The target is a eukaryotic tRNA-binding domain-containing protein.

Target sequence: MNTAALPDLSKLDIRIGTIVSVKRHPDAETLYVEEIDLGEATARVVVSGLVKYMSESALENRKVVVLCNLKPAKMRGIESQAMVLATTSSDGATVELLEPPAGSQNGDVCFFDGHKGTPEKQLNPKRKVWESIQPNFLTDTEFQAVYTTPDESKKVCVLKSDRGVCKVQSVAGGLIK

Starting binder sequence: MSYKEEMEERIEELLEEVYSRNLSFEEALKLFEKKFNVSLSEYFDTEDDDLYFAYYQLRRYFSQQ

Computed backbone of the complex, before any changes:
Amino acid sequence: MNTAALPDLSKLDIRIGTIVSVKRHPDAETLYVEEIDLGEATARVVVSGLVKYMSESALENRKVVVLCNLKPAKMRGIESQAMVLATTSSDGATVELLEPPAGSQNGDVCFFDGHKGTPEKQLNPKRKVWESIQPNFLTDTEFQAVYTTPDESKKVCVLKSDRGVCKVQSVAGGLIK
Amino acid sequence: MSYKEEMEERIEELLEEVYSRNLSFEEALKLFEKKFNVSLSEYFDTEDDDLYFAYYQLRRYFSQQ
């Protein structure tokens, strides 16, 4: 049996929020700047590359699934404090946001089935936690957001909250980021 | 200017070039290797935290695209 360690999925802090403001980035034609209510005292500023794929009206007041504990990074001068999760089709032509289950509330916690735990407050990028998980985080044939283990077992761990599964609308086999 | 500030300015300049030339991620990595005098692999690893943060900025730029 090999000694390769599987990543600890419980380290990711994935929560449900609502986009309460969206505008074009002043210095980048391909980026939106969003403010996302995650049930925290103040909304987070998030920068996303969604302009080519969807309109501001499609994003305004939308419930989204958000990766919350990446180290913040500047995107063309604006600090992005989280990342809205979306799938991209294999041909790159279609991008769809992960959709939380019906009845979701801002601040609801998502976890991979079988891997509920306490996430780190902020991931250390040198530990490459997200980088080790992300290549195997895809949509399945039922459009669910799933992590599939890269080892021989190929165990499937569905992303969910206590209210149900996170899904996309129509993209199967799309990489999630 | 501190080393940290120098690395931050260098990555900002790199990302301006990436944007203005509409470079792909692979092209941007080659530009990063040239500008930072490093050899990158699938899993870039360094004990230089300021250099690693510059690399992290590049990856986040393309994650948000």

All structures and outcomes here come from computed predictions of the interface, and none is a measurement.

## Round 1

Binder Tyr56, in helix 4, is mutated to Trp. The tyrosine rests against target Lys71 and Pro125 and hydrogen-bonds to the Lys71 backbone.

The predicted effect is negative, and the binder cannot be placed reliably. The larger indole may fit poorly here, and it lacks the tyrosine's hydroxyl.

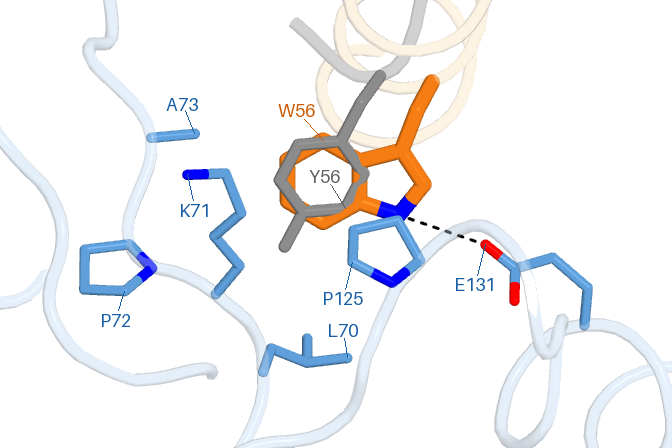
Tyr56 to Trp near target Lys71 and Pro125, with the old side chain gray, the new one orange and target residues blue. These views use one predicted model apiece and draw its polar contacts as dashes; the text counts only contacts that most of the models share.

## Round 2

The binder takes two mutations, Phe44 to Trp in helix 3 and Phe53 to Ile in helix 4. Phe44 only grazes target Lys128, while Phe53 lies against target Lys71.

Predicted binding is essentially unchanged from the starting design, which is kept. Both new residues repeat the old contacts, suggesting that an aliphatic side chain can also cover the hydrocarbon stem of Lys71.

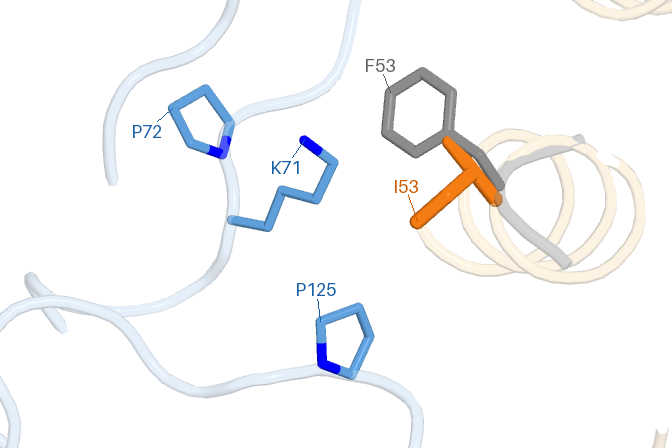
Phe53 to Ile, with target Lys71, Pro72 and Pro125.

## Round 3

Phe53 to Trp is paired with Tyr56 to Arg. Both original binder rings contact target Lys71, and Tyr56 also reaches target Pro125.

Predicted binding is sharply reduced, with no dependable binding mode. Arginine brings positive charge toward a lysine and tryptophan adds bulk, so either could be responsible.

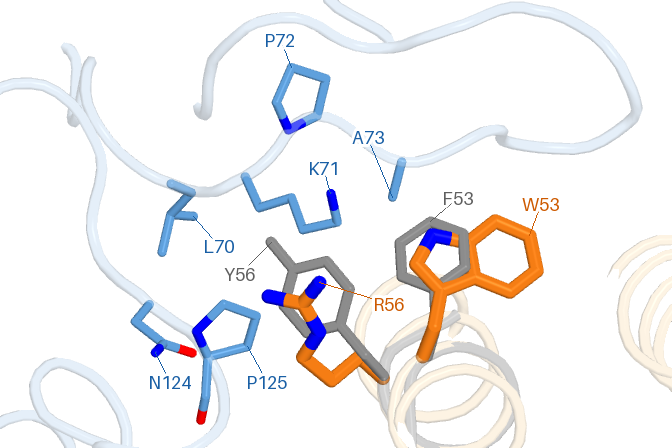
Tyr56 to Arg and Phe53 to Trp, overlaid on the earlier pose beside target Lys71 and Pro125.

## Round 4

The binder mutations are Tyr43 to Pro in helix 3 and Gln65 to Ala at the C-terminus. The old residues make only glancing contact, with target Lys128 and Gly49 respectively.

This pair is predicted to be neutral and is not kept. Pro43 settles against Lys128, and Ala65 brushes target Gly49, Leu50, Val84, Ala86 and Lys177. Neither original side chain seems to contribute much in this design.

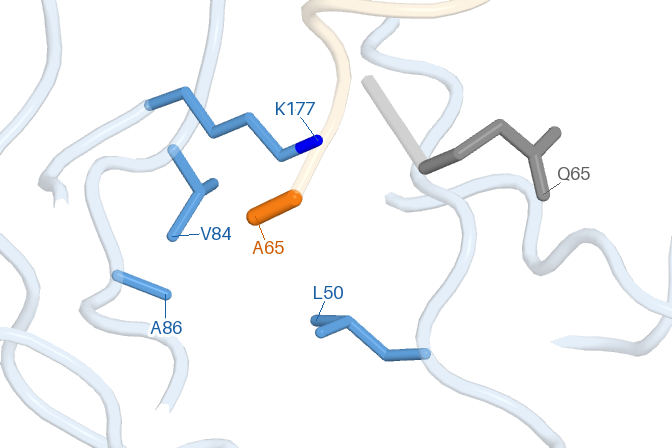
Gln65 to Ala near target Leu50, Val84, Ala86 and Lys177, with the old binder overlaid on the new pose.

## Round 5

Next come Tyr43 to Asp and Tyr56 to Met. Binder Tyr43 skims target Lys128, whereas Tyr56 sits against target Lys71 and Pro125.

The predicted effect is strongly negative, and the binder's position becomes uncertain. Methionine offers neither a ring nor a hydroxyl. That fits a need for tyrosine at 56, although Asp43 may share the blame.

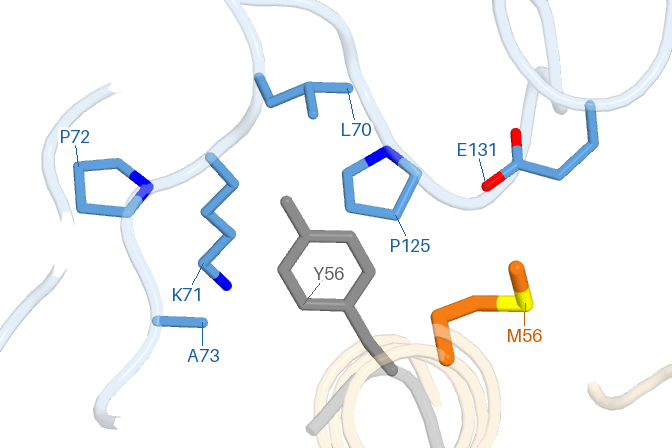
Tyr56 to Met, with target Lys71, Ala73 and Pro125.

## Round 6

Arg59 to Lys, in binder helix 4, accompanies Gln64 to Lys in the tail. Arg59 is at the edge of contact with target Glu131, and Gln64 lies on target Met75 and Met83.

The combination is predicted to be highly deleterious, and no convincing complex emerges. A charge against the nonpolar methionines is a plausible cause, but the two lysines are not tested separately.

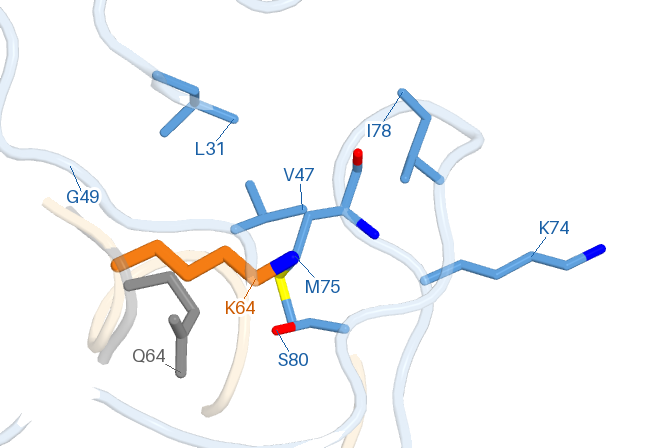
Gln64 to Lys, overlaid on the earlier pose near target Leu31, Val47 and Met75.

## Round 7

Binder helix 4 receives Gln57 to Tyr and Arg60 to Thr. Gln57 touches target Ala73 and hydrogen-bonds to the Lys74 backbone. Arg60 stretches over target Leu70, Ala73 and Met75 and hydrogen-bonds to the Lys71 backbone.

Predicted binding is reduced, and the modelled placement is unreliable. Threonine is probably too short to replace the arginine, and tyrosine may be too large to replace the glutamine.

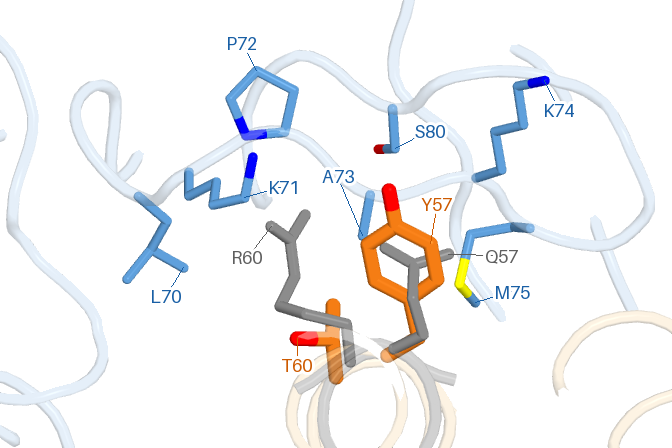
Arg60 to Thr and Gln57 to Tyr along target residues Leu70 to Met75.

## Round 8

The only mutation is Gln64 to Leu, at the binder tail position that contacts target Met75 and Met83.

Predicted binding is improved, making this the best design so far. Leu64 keeps Met75 and exchanges Met83 for target Leu31 and Ser48. Nearby, the backbone of binder Phe62 gains a hydrogen bond to target Lys177, and binder Gln65 now meets target Leu50 and hydrogen-bonds to Thr88. Leucine likely suits this largely nonpolar patch better than an amide does, helping to seat the whole tail.

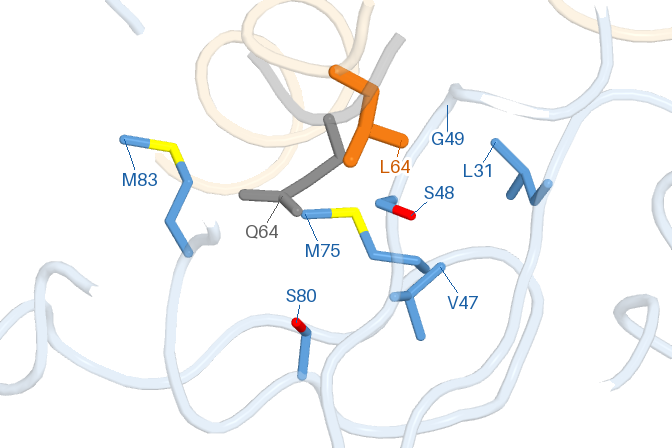
Gln64 to Leu among target Leu31, Ser48, Met75 and Met83.

## Round 9

Ile11 to Gln, in binder helix 1, is combined with Gln57 to Asn. Ile11 has no lasting contact with the target, while Gln57 touches target Ala73 and bonds to the Lys74 backbone.

The predicted effect is positive, and both mutations join Leu64. Asn57 keeps those interactions and also leans on Lys74, which Gln11 just reaches. Binder Asp45 gains a salt bridge with target Lys126, and binder Tyr56 gains contact with Ala73. A hydrogen bond from the binder's Phe44 backbone to target Lys128 is lost. The shorter amide may allow a closer fit, but its effect cannot be separated from that of Gln11.

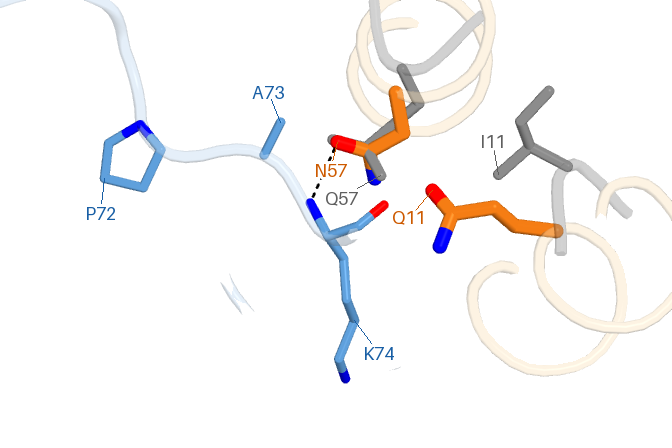
Gln57 to Asn and Ile11 to Gln, with target Pro72, Ala73 and Lys74.

## Round 10

Asp49 to Glu and Tyr61 to Phe are both in binder helix 4. In the best design so far, these residues only lightly touch target Lys126 and Met75, respectively.

Predicted binding stays about level, so neither is adopted. Glu49 forms a salt bridge with Lys126, and Phe61 grazes target Leu31 and Met75. Binder Glu12 and Leu15 engage target Arg76, while binder Gln65 leaves target Ala86. Exposed salt bridges compete with water, which may be why the new ones add little.

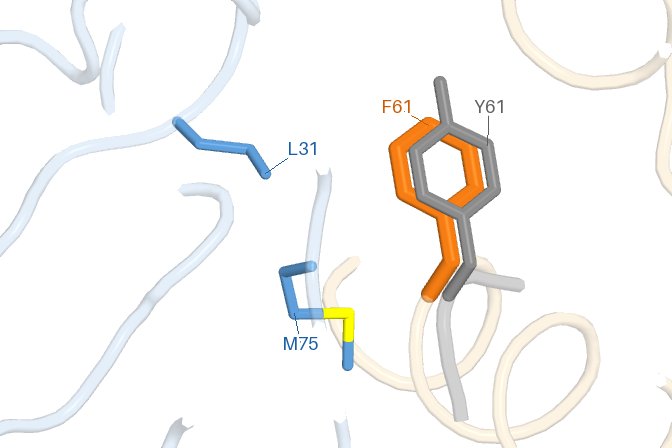
Tyr61 to Phe beside target Leu31 and Met75.

## Round 11

Binder helix 1 takes Gln11 to Ser and Tyr19 to Phe. Gln11 brushes target Lys74. Tyr19 rests on target Ala28 and Arg76 and hydrogen-bonds to the Glu29 backbone.

These mutations are predicted to be deleterious. Phe19 lies on target Ala28, Glu29 and Thr30 without the hydrogen bond, and Ser11 falls out of contact. The salt bridge from binder Asp45 to target Lys126 also disappears. The missing tyrosine hydroxyl is a likely contributor, though it is not isolated.

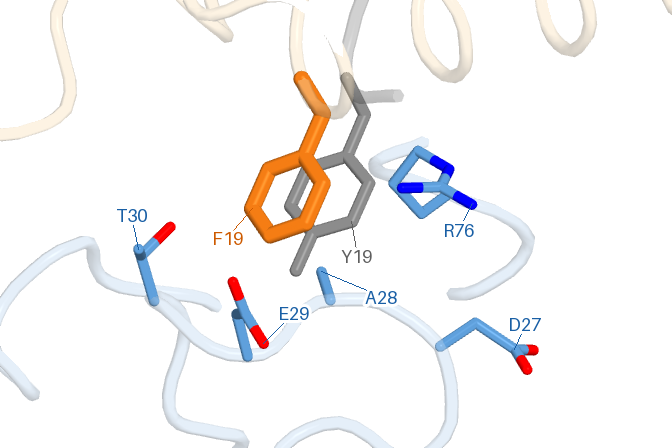
Tyr19 to Phe, with target Ala28, Glu29, Thr30 and Arg76.

## Round 12

This round combines Glu12 to Asn with Phe53 to Trp. Binder Glu12, in helix 1, skirts target Lys74, Arg76 and Gly77, and Phe53 lies against target Lys71.

The predicted effect is negative. Trp53 spreads over target Lys71, Pro72 and Ala73, binder Asn57 loses its packing on Ala73, and Asn12 makes no lasting contact. The indole may crowd its neighbor, and removing an acid near basic target residues could also cost something.

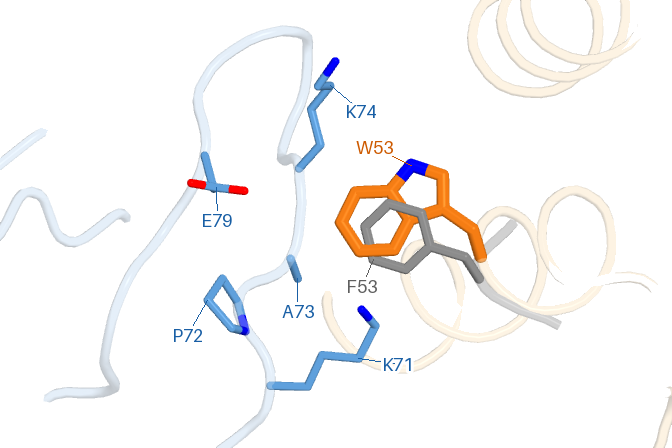
Phe53 to Trp against target Lys71, Pro72 and Ala73.

## Round 13

The binder is given Glu12 to Lys and Leu64 to Pro. Glu12 lies loosely beside target Lys74, Arg76 and Gly77, while Leu64 sits on target Leu31 and Met75.

Predicted binding is greatly reduced, leaving no trustworthy pose. Lys12 would face like charges, and proline would restrict the tail's backbone while removing the leucine's reach. Either could explain the drop.

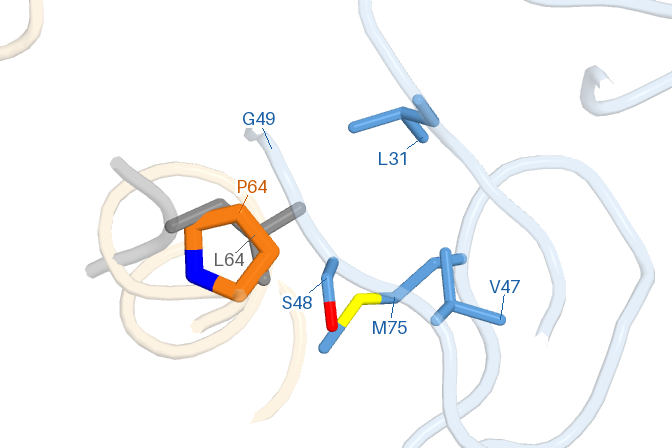
Leu64 to Pro, with target Leu31, Ser48 and Met75.

## Round 14

Glu16 to Lys and Ser20 to Glu both fall in binder helix 1. Glu16 lies against target Arg76 and forms a salt bridge with it, while Ser20 has no regular target contact.

The pair is predicted to be beneficial and is carried forward. Lys16 still lies along Arg76, without the salt bridge, and Glu20 stays clear of the target. The contacts do not explain the gain. One possibility is that Lys16 and Glu20, a turn apart, stabilize the helix by pairing with each other.

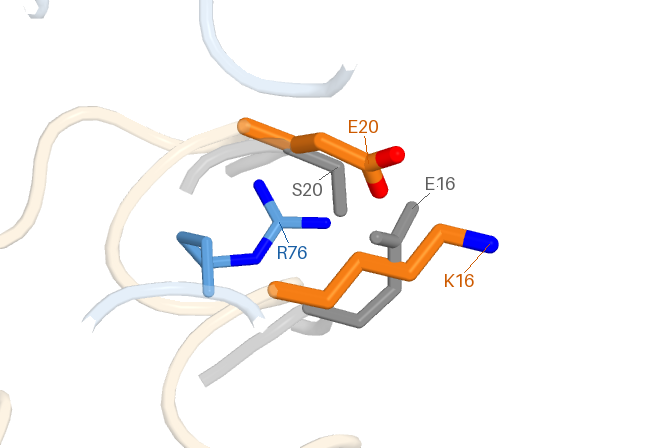
Glu16 to Lys and Ser20 to Glu, with target Arg76.

## Round 15

The mutations are Glu12 to Asp and Phe44 to Glu. Binder Glu12 is in marginal contact with target Arg76 and Gly77, and Phe44 now has no persistent target contact.

Predicted binding is unchanged, and the best design so far stands. Asp12 forms a salt bridge with target Lys74, and Glu44 forms another with target Lys128. As in round 10, new charge pairs bring no clear net gain, perhaps because they are exposed to water.

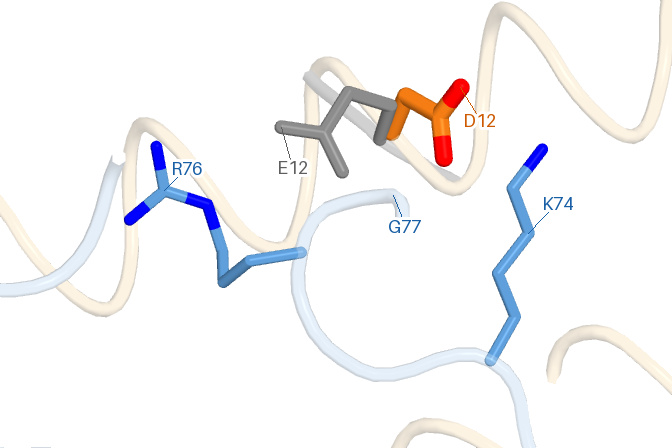
Glu12 to Asp near target Lys74, Arg76 and Gly77.

## Round 16

Phe44 to Glu returns, this time with Phe53 to Tyr. Binder Phe44 makes no lasting target contact, and Phe53 rests on target Lys71.

Together they have a positive predicted effect, and both are kept. Tyr53 contacts the same lysine, while Glu44 shows no stable contact this time. An added acid and hydroxyl may suit this lysine-rich face, but the contacts reveal no clear cause, and neither mutation is tested alone.

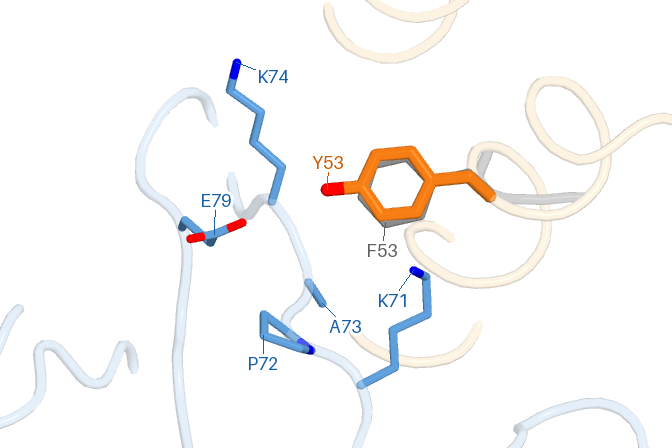
Phe53 to Tyr, with target Lys71, Pro72 and Ala73.

## Round 17

Glu12 to Asp is paired with Asn37 to Gly, in a binder loop. In the best design so far, Glu12 lies against target Arg76, forms a salt bridge with it and hydrogen-bonds to the Gly77 backbone. Asn37 does not steadily touch the target.

Predicted binding is reduced. Asp12 only grazes Arg76, and Gly37 remains out of contact. The shorter acid may fail to reach partners that Glu12 now engages, which was less of an issue in round 15. Glycine may also loosen the loop.

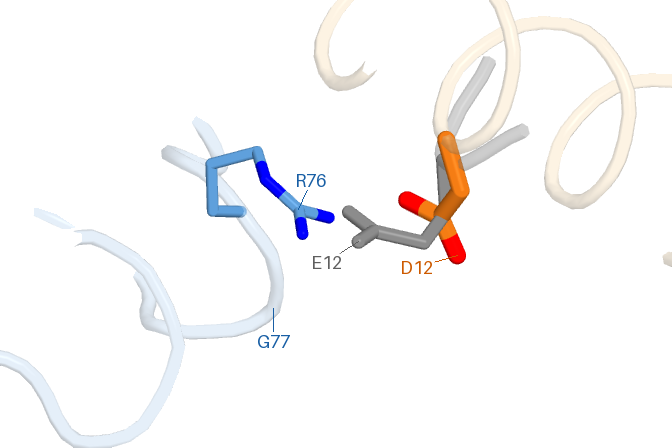
Glu12 to Asp beside target Arg76 and Gly77.

## The resulting design

The best design overall comes from round 16. It carries Ile11 to Gln, Glu16 to Lys, Ser20 to Glu, Phe44 to Glu, Phe53 to Tyr, Gln57 to Asn and Gln64 to Leu. Its predicted binding is much improved over the start, and its interface is modelled with confidence.

Final binder sequence: MSYKEEMEERQEELLKEVYERNLSFEEALKLFEKKFNVSLSEYEDTEDDDLYYAYYNLRRYFSLQ

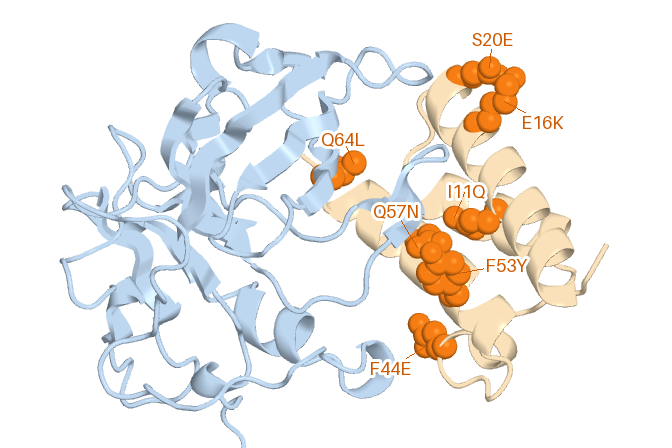
The whole final complex, with the target pale blue, the binder pale orange and side chains that differ from the start as orange spheres.

## What the predictions favor

Binder helix 4 carries the center of the interface, along target residues Leu70 to Met75 and at Pro125 and Lys126. The predictions favor side chains that both pack and hydrogen-bond to the target backbone: Tyr52, Tyr56, a small amide at 57 and the long Arg60. Binder position 53 accommodates Phe, Ile or Tyr against target Lys71, and binder Asp49 pairs with target Lys126.

In the binder's tail, leucine at 64 is the only gain traced to a single mutation. It covers target Leu31 and Met75, while binder Gln65 reaches target Leu50, Thr88 and Lys177. In helix 1, the favored design has Glu12 paired with target Arg76 and Tyr19 bonded to the target's Glu29 backbone.

The predictions argue against replacing binder Tyr56. They also disfavor Trp at 53, Lys or Pro at 64, Tyr at 57, Thr at 60, Phe at 19 and loss of the acid at 12, though each of these is seen only alongside another mutation. Extra salt bridges do not reliably improve predicted binding.